On human dual specificity protein phosphatase 18, the starting nanobody covered a largely hydrophobic N-terminal loop and a neighbouring helical patch, where a tryptophan lay among polar and charged side chains. All structures and changes in binding described here were computed, and none was measured.

Target sequence: MTAPSCAFPVQFRQPSVSGLSQITKSLYISNGVAANNKLMLSSNQITMVINVSVEVVNTLYEDIQYMQVPVADSPNSRLCDFFDPIADHIHSVEMKQGRTLLHCAAGVSRSAALCLAYLMKYHAMSLLDAHTWTKSCRPIIRPNSGFWEQLIHYEFQLFGKNTVHMVSSPVGMIPDIYEKEVRLMIPL

Starting nanobody: EVQLVESGGGLVQPGGSLRLSCAASGFDFDEYIMSWVRQAPGKGLEWVATITSNGSLTDYVDSVKGRFTISRDNAKKSLYLQMNSLRAEDTAVYYCARLDHDGLLYGYRGQGTLVTVSS

Predicted complex (target, then binder):
């Protein structure tokens, strides 16, 4: 029997979950409330705000550029049409020494999905690694099932292979990384 | 079975440098995000630094930013921590840790290596 001292729970990083979550030197995720907080934007030197929602209205602040990706948080929304142009724009802002905030209403699904697409394209990260990293920075992220399908397709387009797969479950099609938590909740 | 073996600790004066190493075996090292964590005497575990599987992204606790550098060599199955400008508050047992793929818990750590920064 392997000694249990090789495995232990470790106290997590204490990222700001009520404010902006920093994912890279130049990229942040938040909810809509934090995205409208001038002090949070200025203290993190945000120069570009990308609003990934139809329902959140931005308060426009001086010296910040604003862009909207008007997509609902629905499995039927085509977020994938924005993966390349938004990833390219985030990269372009970084090359100009700027900082980008991606937000939606809750900072859980839409903005997270675009963040994962960017990490795959410009950091050569697998979908599994991008999600694991981003979740360690912002533990509340959970893209909806349709966005997972779109991200899985995008990973294959970029790399010719997949690290996350949709699997059948009693609650519908889910990514395999969620399989353990669903299995523990549903008796066999 | 998963093994993580830390080395490179020792006694050093304030302002000095040390390089910690972690040898990994029993798993596909290049598929995992890795971290350094530390435990000061009488304190809980504190996260220090994290590096992605391909090394493209790193992050650090604020108290060590600009002084510590995490790195990895996937061919050698090894993780490193370069510690510069050491301070007395850096005194701790340092552990390497593997981040589980759900991003919420570190599943494994080694036995640790002691770093003592004498004032």
């Amino acid at each position: 029997m392997t000694a249990p001292s090789c495995a232990f729970p470790v106290q997590f990083r204490q990222p700001s979950v009520s404010g902006l979550s920093q994912i890279t030197k130049s990229l942040y995720i938040s909810n809509g409330v934090a995205a409208n907080n001038k002090l949070m934007l200025s203290s993190n030197q945000i120069t570009m705000v990308i609003n990934v929602s139809v329902e959140v209205v931005n308060t426009l602040y001086e010296d910040i550029q604003y862009m909207q990706v008007p997509v609902a948080d629905s499995p039927n929304s085509r977020l994938c049409d924005f993966f390349d142009p938004i990833a390219d724009h985030i990269h372009s802002v970084e090359m100009k020494q700027g900082r980008t905030l991606l937000h939606c209403a809750a900072g859980v699904s839409r903005s997270a999905a675009l963040c994962l697409a960017y990490l795959m394209k410009y950091h050569a990260m697998s979908l599994l690694d991008a999600h694991t990293w981003t979740k360690s920075c912002r533990p509340i992220i959970r893209p909806n099932s349709g966005f997972w399908e779109q991200l899985i397709h995008y990973e294959f387009q970029l790399f010719g292979k997949n690290t996350v797969h949709m699997v059948s479950s009693p609650v519908g099609m889910i990514p395999d990384i969620y399989e353990k938590e669903v299995r523990l909740m549903i008796p066999l | 079975e998963v093994q993580l073996v830390e080395s490179g600790g020792g006694l050093v004066q304030p302002g000095g440098s040390l390089r910690l190493s972690c040898a990994a075996s029993g798993f596909d090292f290049d598929e995992y995000i890795m971290s350094w964590v530390r435990q000061a005497p009488g304190k809980g575990l504190e996260w220090v630094a994290t590096i992605t599987s391909n090394g493209s992204l790193t992050d650090y606790v604020d108290s060590v930013k600009g002084r510590f550098t995490i790195s990895r060599d996937n061919a050698k199955k090894s993780l490193y921590l370069q510690m510069n400008s050491l301070r007395a508050e850096d005194t701790a047992v340092y552990y390497c840790a593997r981040l589980d793929h759900d991003g919420l818990l570190y599943g494994y750590r080694g036995q640790g290596t002691l770093v003592t920064v004498s004032s």

Numbering was sequential along each chain, without an antibody scheme. Each mutant was made from, and compared with, the best nanobody so far, called the incumbent.

## Mutant 1: S53A, D102F

Binder S53 in CDR2 hydrogen-bonded to target D129, while D102 in CDR3 had no stable partner. Predicted binding was reduced. A53 kept only the backbone bond, and F102 lay against target E181. Losing the serine hydroxyl may have mattered in this background, but neither substitution was isolated.

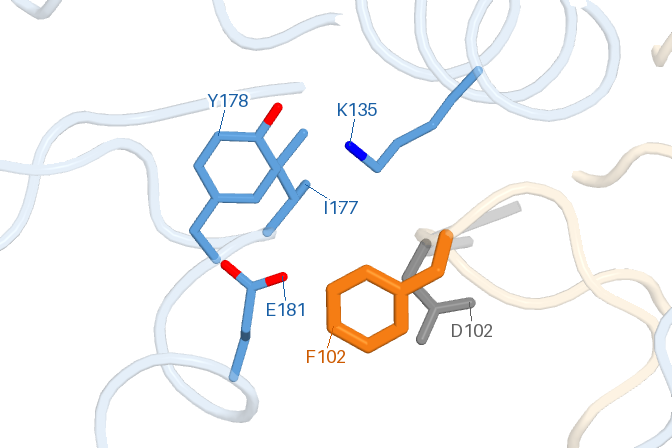
D102F near target K135, I177, Y178 and E181, with the old side chain gray, the new one orange and target residues blue. Throughout, dashed lines are the polar contacts of just the one model drawn; the text goes by what most predictions agree on, which may be fewer bonds.

## Mutant 2: T52S, G103P

In CDR2, T52 touched target M125 and W133; in CDR3, G103 only grazed target F12 and K135. The pair improved predicted binding and was carried forward. S52 retained target W133, and P103 reached target I177 and Y178. The proline ring plausibly suited these hydrophobic side chains, although T52S could also have contributed.

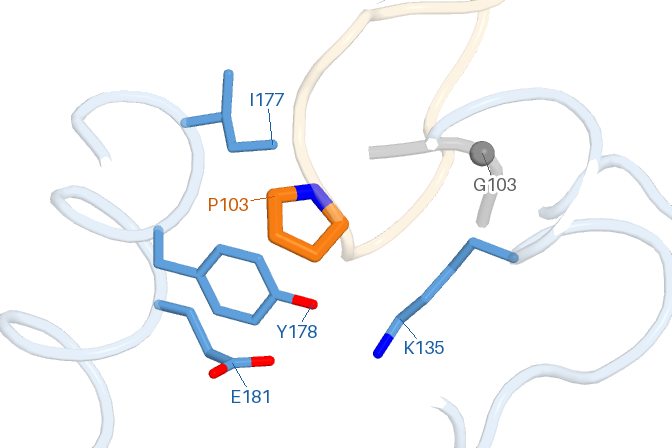
G103P near target I177 and Y178, with the old binder superposed on the new pose.

## Mutant 3: L105E, Y106F, G107D

Within CDR3, L105 contacted target K135 and S136, Y106 touched target A7, and G107 shared a backbone hydrogen bond with target F8. Predicted binding was essentially unchanged. In a shifted pose, E105 and D107 met target A7, while F106 took over the F8 bond and touched target V10 and F12. These gains may have offset P103 leaving target I177 and Y178.

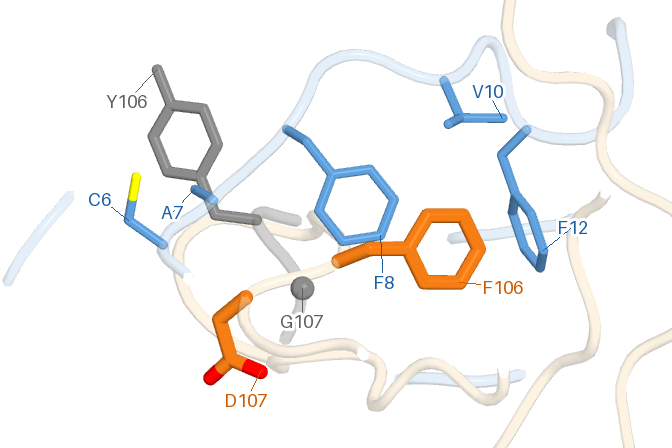
Y106F and G107D near target A7, F8, V10 and F12, with the old binder superposed on the new pose.

## Mutant 4: D102F, L105E, Y106F

The incumbent's D102 formed a salt bridge with target K180, while L105 touched target K135 and S136, and Y106 target A7. There was little change in predicted binding. The nanobody moved, placing F102 against target K135, I177, Y178 and E181, E105 against target P9, and F106 against target V10 and F12. Aromatic packing perhaps balanced the lost salt bridge and P103 contacts.

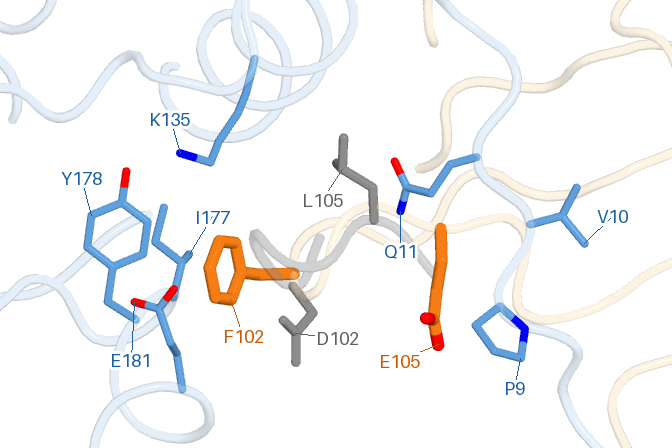
D102F and L105E near target P9, K135, I177 and Y178.

## Mutant 5: S53A, Y106F

These substitutions removed hydroxyls from S53, bonded to target D129, and Y106, beside target A7. Predicted binding stayed about level. A53 packed against D129 and kept its backbone bond, and F106 touched target A7 and F8, suggesting that neither hydroxyl was essential.

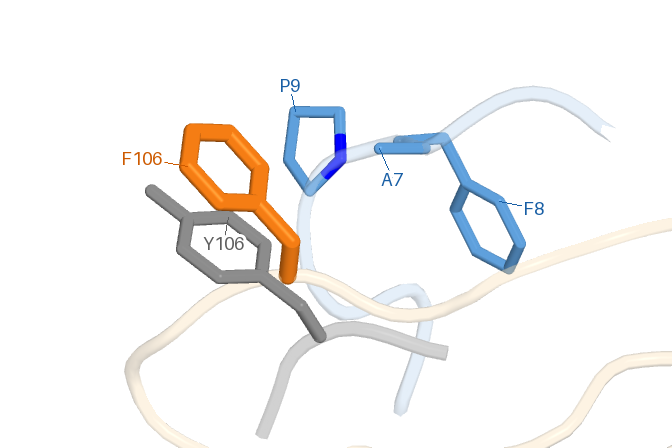
Y106F beside target A7, F8 and P9.

## Mutant 6: I33V, S52A, H101Y

I33 in CDR1 rested on target D129, T132 and W133, S52 on target W133, and H101 in CDR3 on target L128. Predicted binding was greatly reduced. V33 kept only T132, A52 kept W133, and Y101 added T132. The pose shifted and binder W47 and T50 lost target F12, so the cost may have been spread across the interface.

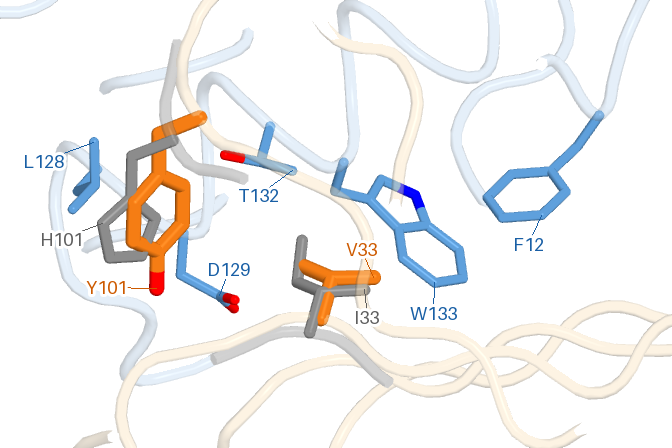
I33V and H101Y near target L128, D129, T132 and W133.

## Mutant 7: L57I, P103Y, Y108N

L57 in CDR2 nestled among target T24, H123, M125 and W133; P103 touched target I177 and Y178, and Y108 target S5. The combination reduced predicted binding. In an altered pose, I57 retained only H123 and W133. New hydrogen bonds, from Y103 to the target K180 backbone and from N108 to S5, apparently did not repay the lost packing.

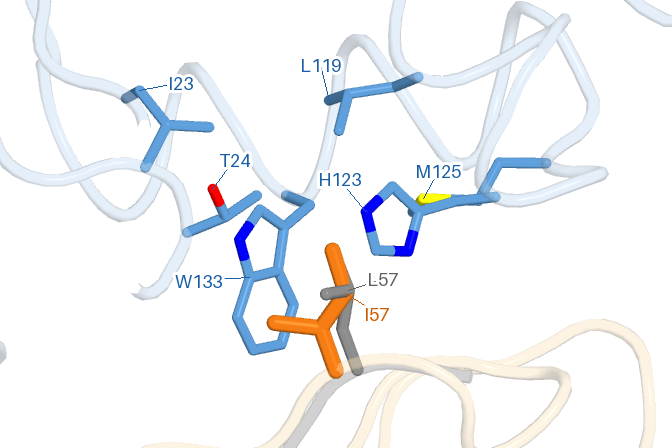
L57I among target T24, H123, M125 and W133.

## Mutant 8: S35F, L105R, Y106R

S35 in CDR1 lacked a lasting contact, whereas L105 touched target K135 and S136, and Y106 target A7. Reduced predicted binding followed. F35 reached target V10 and F12, and R106 lay on target F8 and P9, but R105 approached target K180. Repulsion between these positive charges was a plausible contributor.

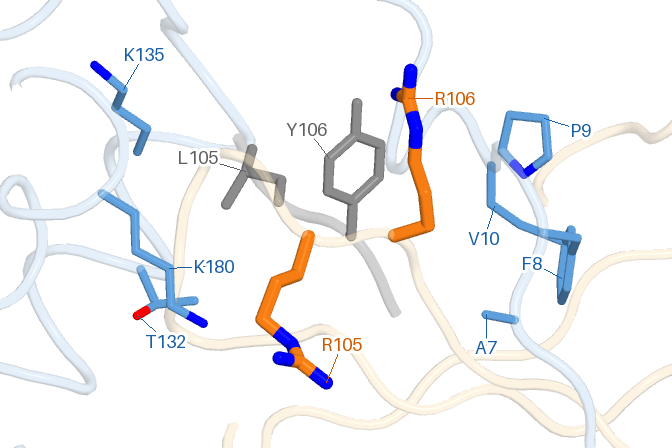
L105R and Y106R near target F8, P9, K135 and K180.

## Mutant 9: P103G, L104D, L105E

P103 lay on target I177 and Y178, L104 brushed target L184, and L105 met target K135 and S136. Predicted binding was reduced. As the pose changed, D104 formed a salt bridge with target K180, but G103 and E105 found no firm partners. The ion pair probably could not replace the lost nonpolar contacts.

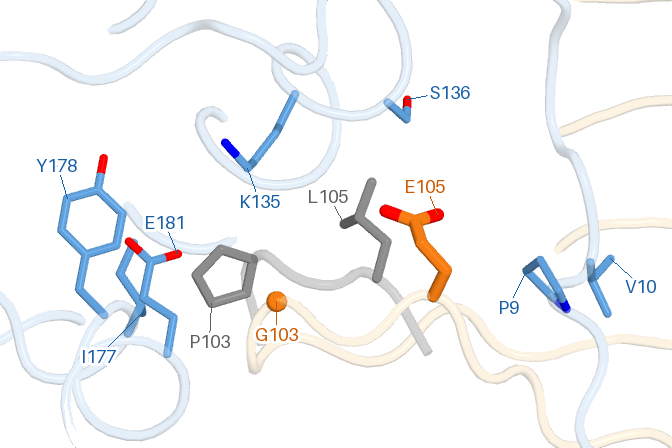
P103G and L105E near target K135, S136, I177 and Y178.

## Mutant 10: L105E, G107D

Acidic residues replaced L105, on target K135 and S136, and G107, backbone-bonded to target F8. This left predicted binding about the same. The nanobody shifted, E105 met target A7, D107 skimmed target P4 and S5, and P103 lost its packing. The contacts did not explain this tolerance. Mutant 3 differed only by Y106F, which thus seemed neutral here.

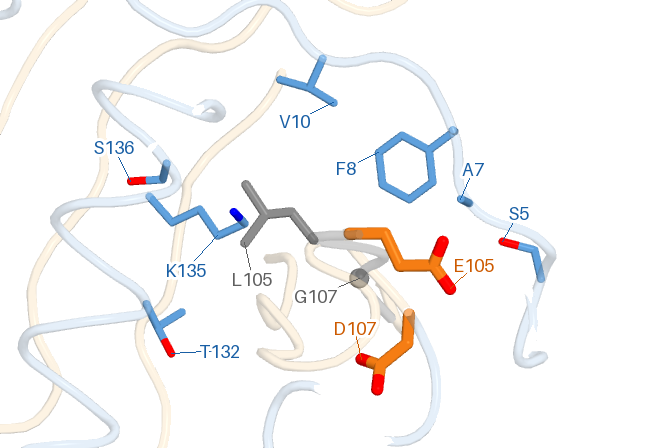
L105E and G107D near target S5, A7, F8 and K135.

## Mutant 11: T50P, S56Y, L105S

In CDR2, T50 touched target F12 and W133, and S56 bonded to the backbone of target H123; L105 rested on target K135 and S136. Predicted binding was effectively unchanged. P50 kept both partners, Y56 met target A124, and S105 hydrogen-bonded to target K180, perhaps compensating for packing lost at binder L57 and P103.

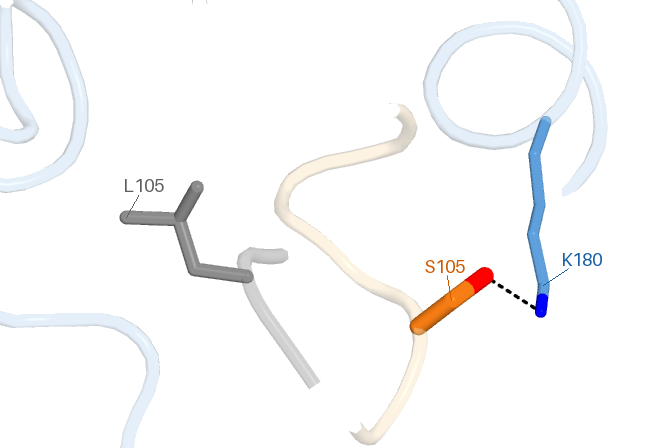
L105S beside target K180, with the old binder superposed on the new pose.

## Mutant 12: I33V, H101Y, P103A

I33 contacted target D129, T132 and W133, H101 target L128, and P103 target I177 and Y178. The substitutions sharply reduced predicted binding. In a displaced pose, V33 touched target F12 and T132, Y101 touched target L128 and I177, and A103 had no regular partner. The parallel with mutant 6 implicated I33V with H101Y, without separating them.

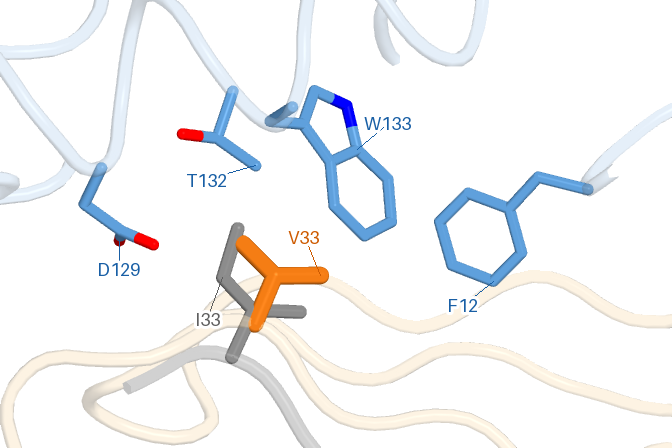
I33V near target F12, D129, T132 and W133.

## Mutant 13: D102F, P103G, L105E

D102 paired with target K180, P103 covered target I177 and Y178, and L105 touched target K135 and S136. Predicted binding was improved, and this mutant became the incumbent.

The pose shifted, seating F102 against target H131, K135, I177, Y178 and E181, while G103 and E105 made only glancing contacts. Backbone hydrogen bonds appeared from H101 to target T132 and from L104 to target V10. Neither D102F in mutant 4 nor P103G in mutant 9 had brought a gain, so the restored glycine may have freed the loop to seat the phenylalanine.

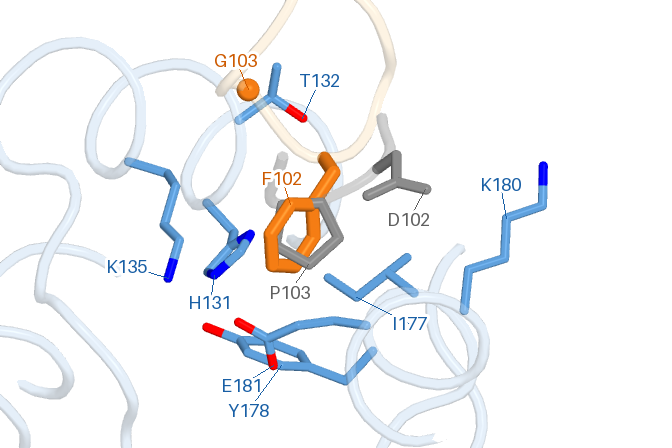
D102F and P103G near target H131, K135, I177, Y178 and E181.

## Mutant 14: E31D, I33V, Y106F

E31 in CDR1 grazed target D129, I33 touched target T132 and W133, and Y106 now lay on target F8 and V10, backbone-bonded to F8. Predicted binding was strongly reduced. D31 and V33 kept the same partners, and F106 retained the bond while packing on target V10 and F12. Binder L104 lost its backbone bond to V10, but the contacts did not readily explain so large a drop.

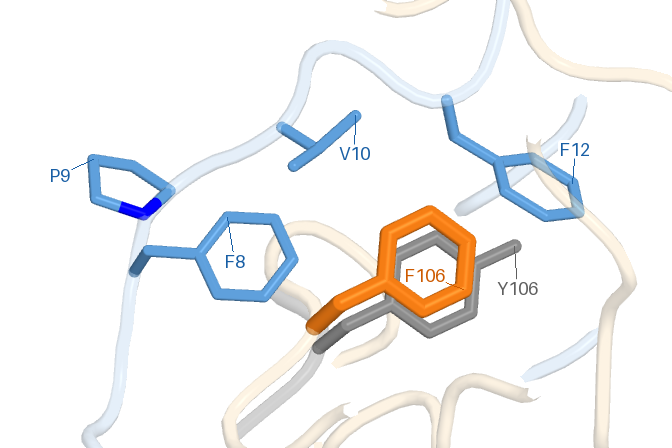
Y106F near target F8, V10 and F12.

## Mutant 15: S53A, Y106F

In the incumbent, S53 hydrogen-bonded to target D129, and Y106 contacted target F8 and V10. No appreciable change in predicted binding resulted. F106 kept its partners, and both A53 and binder N54 made backbone bonds to D129. These possibly balanced the lost salt bridge between binder D59 and target R13.

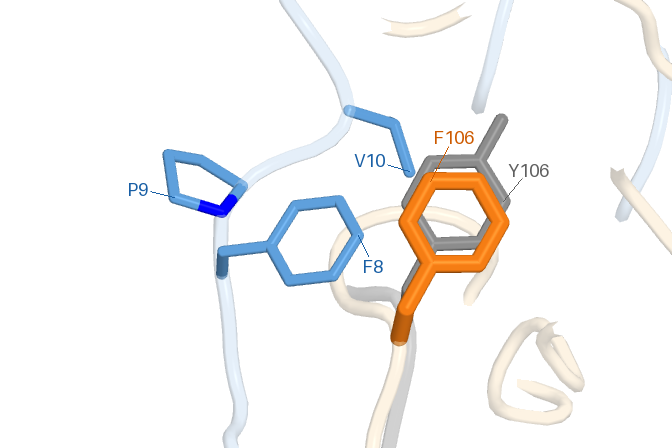
Y106F beside target F8, P9 and V10.

## Mutant 16: I33V, S53A, Y106F

I33 sat on target T132 and W133, S53 bonded to target D129, and Y106 lay on target F8 and V10. Together the substitutions improved predicted binding and were retained. V33 touched only T132, A53 and N54 made backbone bonds to D129, and F106 added target F12.

Only I33V distinguished this from mutant 15, so valine appeared helpful here, although its contacts did not show why. Having also accompanied three large reductions, it seemed to depend strongly on the other substitutions.

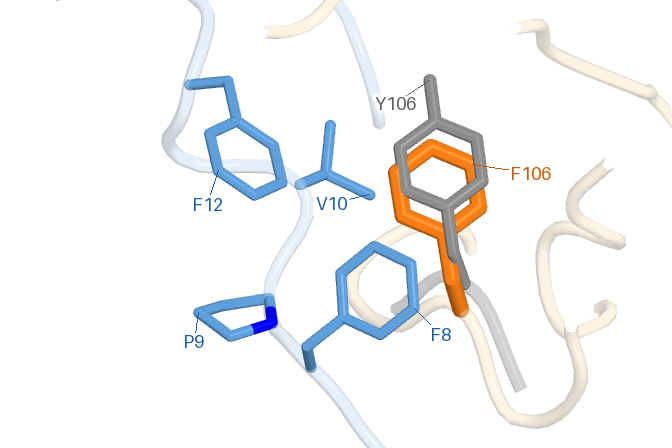
Y106F alongside target F8, V10 and F12.

## The resulting interface

Mutant 16 was the best design overall, with predicted binding greatly improved over the start. It carried I33V, T52S, S53A, D102F, L105E and Y106F.

Final nanobody: EVQLVESGGGLVQPGGSLRLSCAASGFDFDEYVMSWVRQAPGKGLEWVATISANGSLTDYVDSVKGRFTISRDNAKKSLYLQMNSLRAEDTAVYYCARLDHFGLEFGYRGQGTLVTVSS

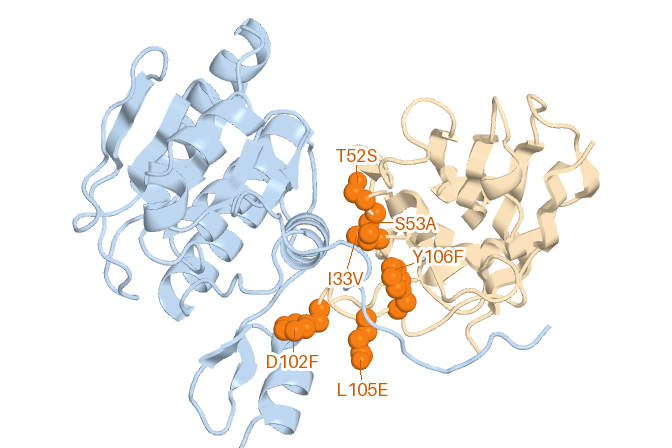
The final complex, with the target pale blue, the binder pale orange and side chains differing from the start as orange spheres.

The predictions favored hydrophobic cover for target F8, V10 and F12, supplied by binder V37, L45, W47 and F106, with backbone pairing from binder positions 104 and 106. Around target M125, D129 and W133, they favored a binder with leucine at 57, small residues at 52 and 53, and a hydrogen-bonding asparagine at 54. Target K135, Y178 and E181 were best served by phenylalanine at binder position 102, accompanied by glycine at 103 and glutamate at 105.

Valine at binder position 33 was favored only alongside A53 and F106. The predictions disfavored combinations containing tyrosine at 101, isoleucine at 57, aspartate at 31 or 104, or arginine at 105 near target K180, although none of these substitutions was tested alone.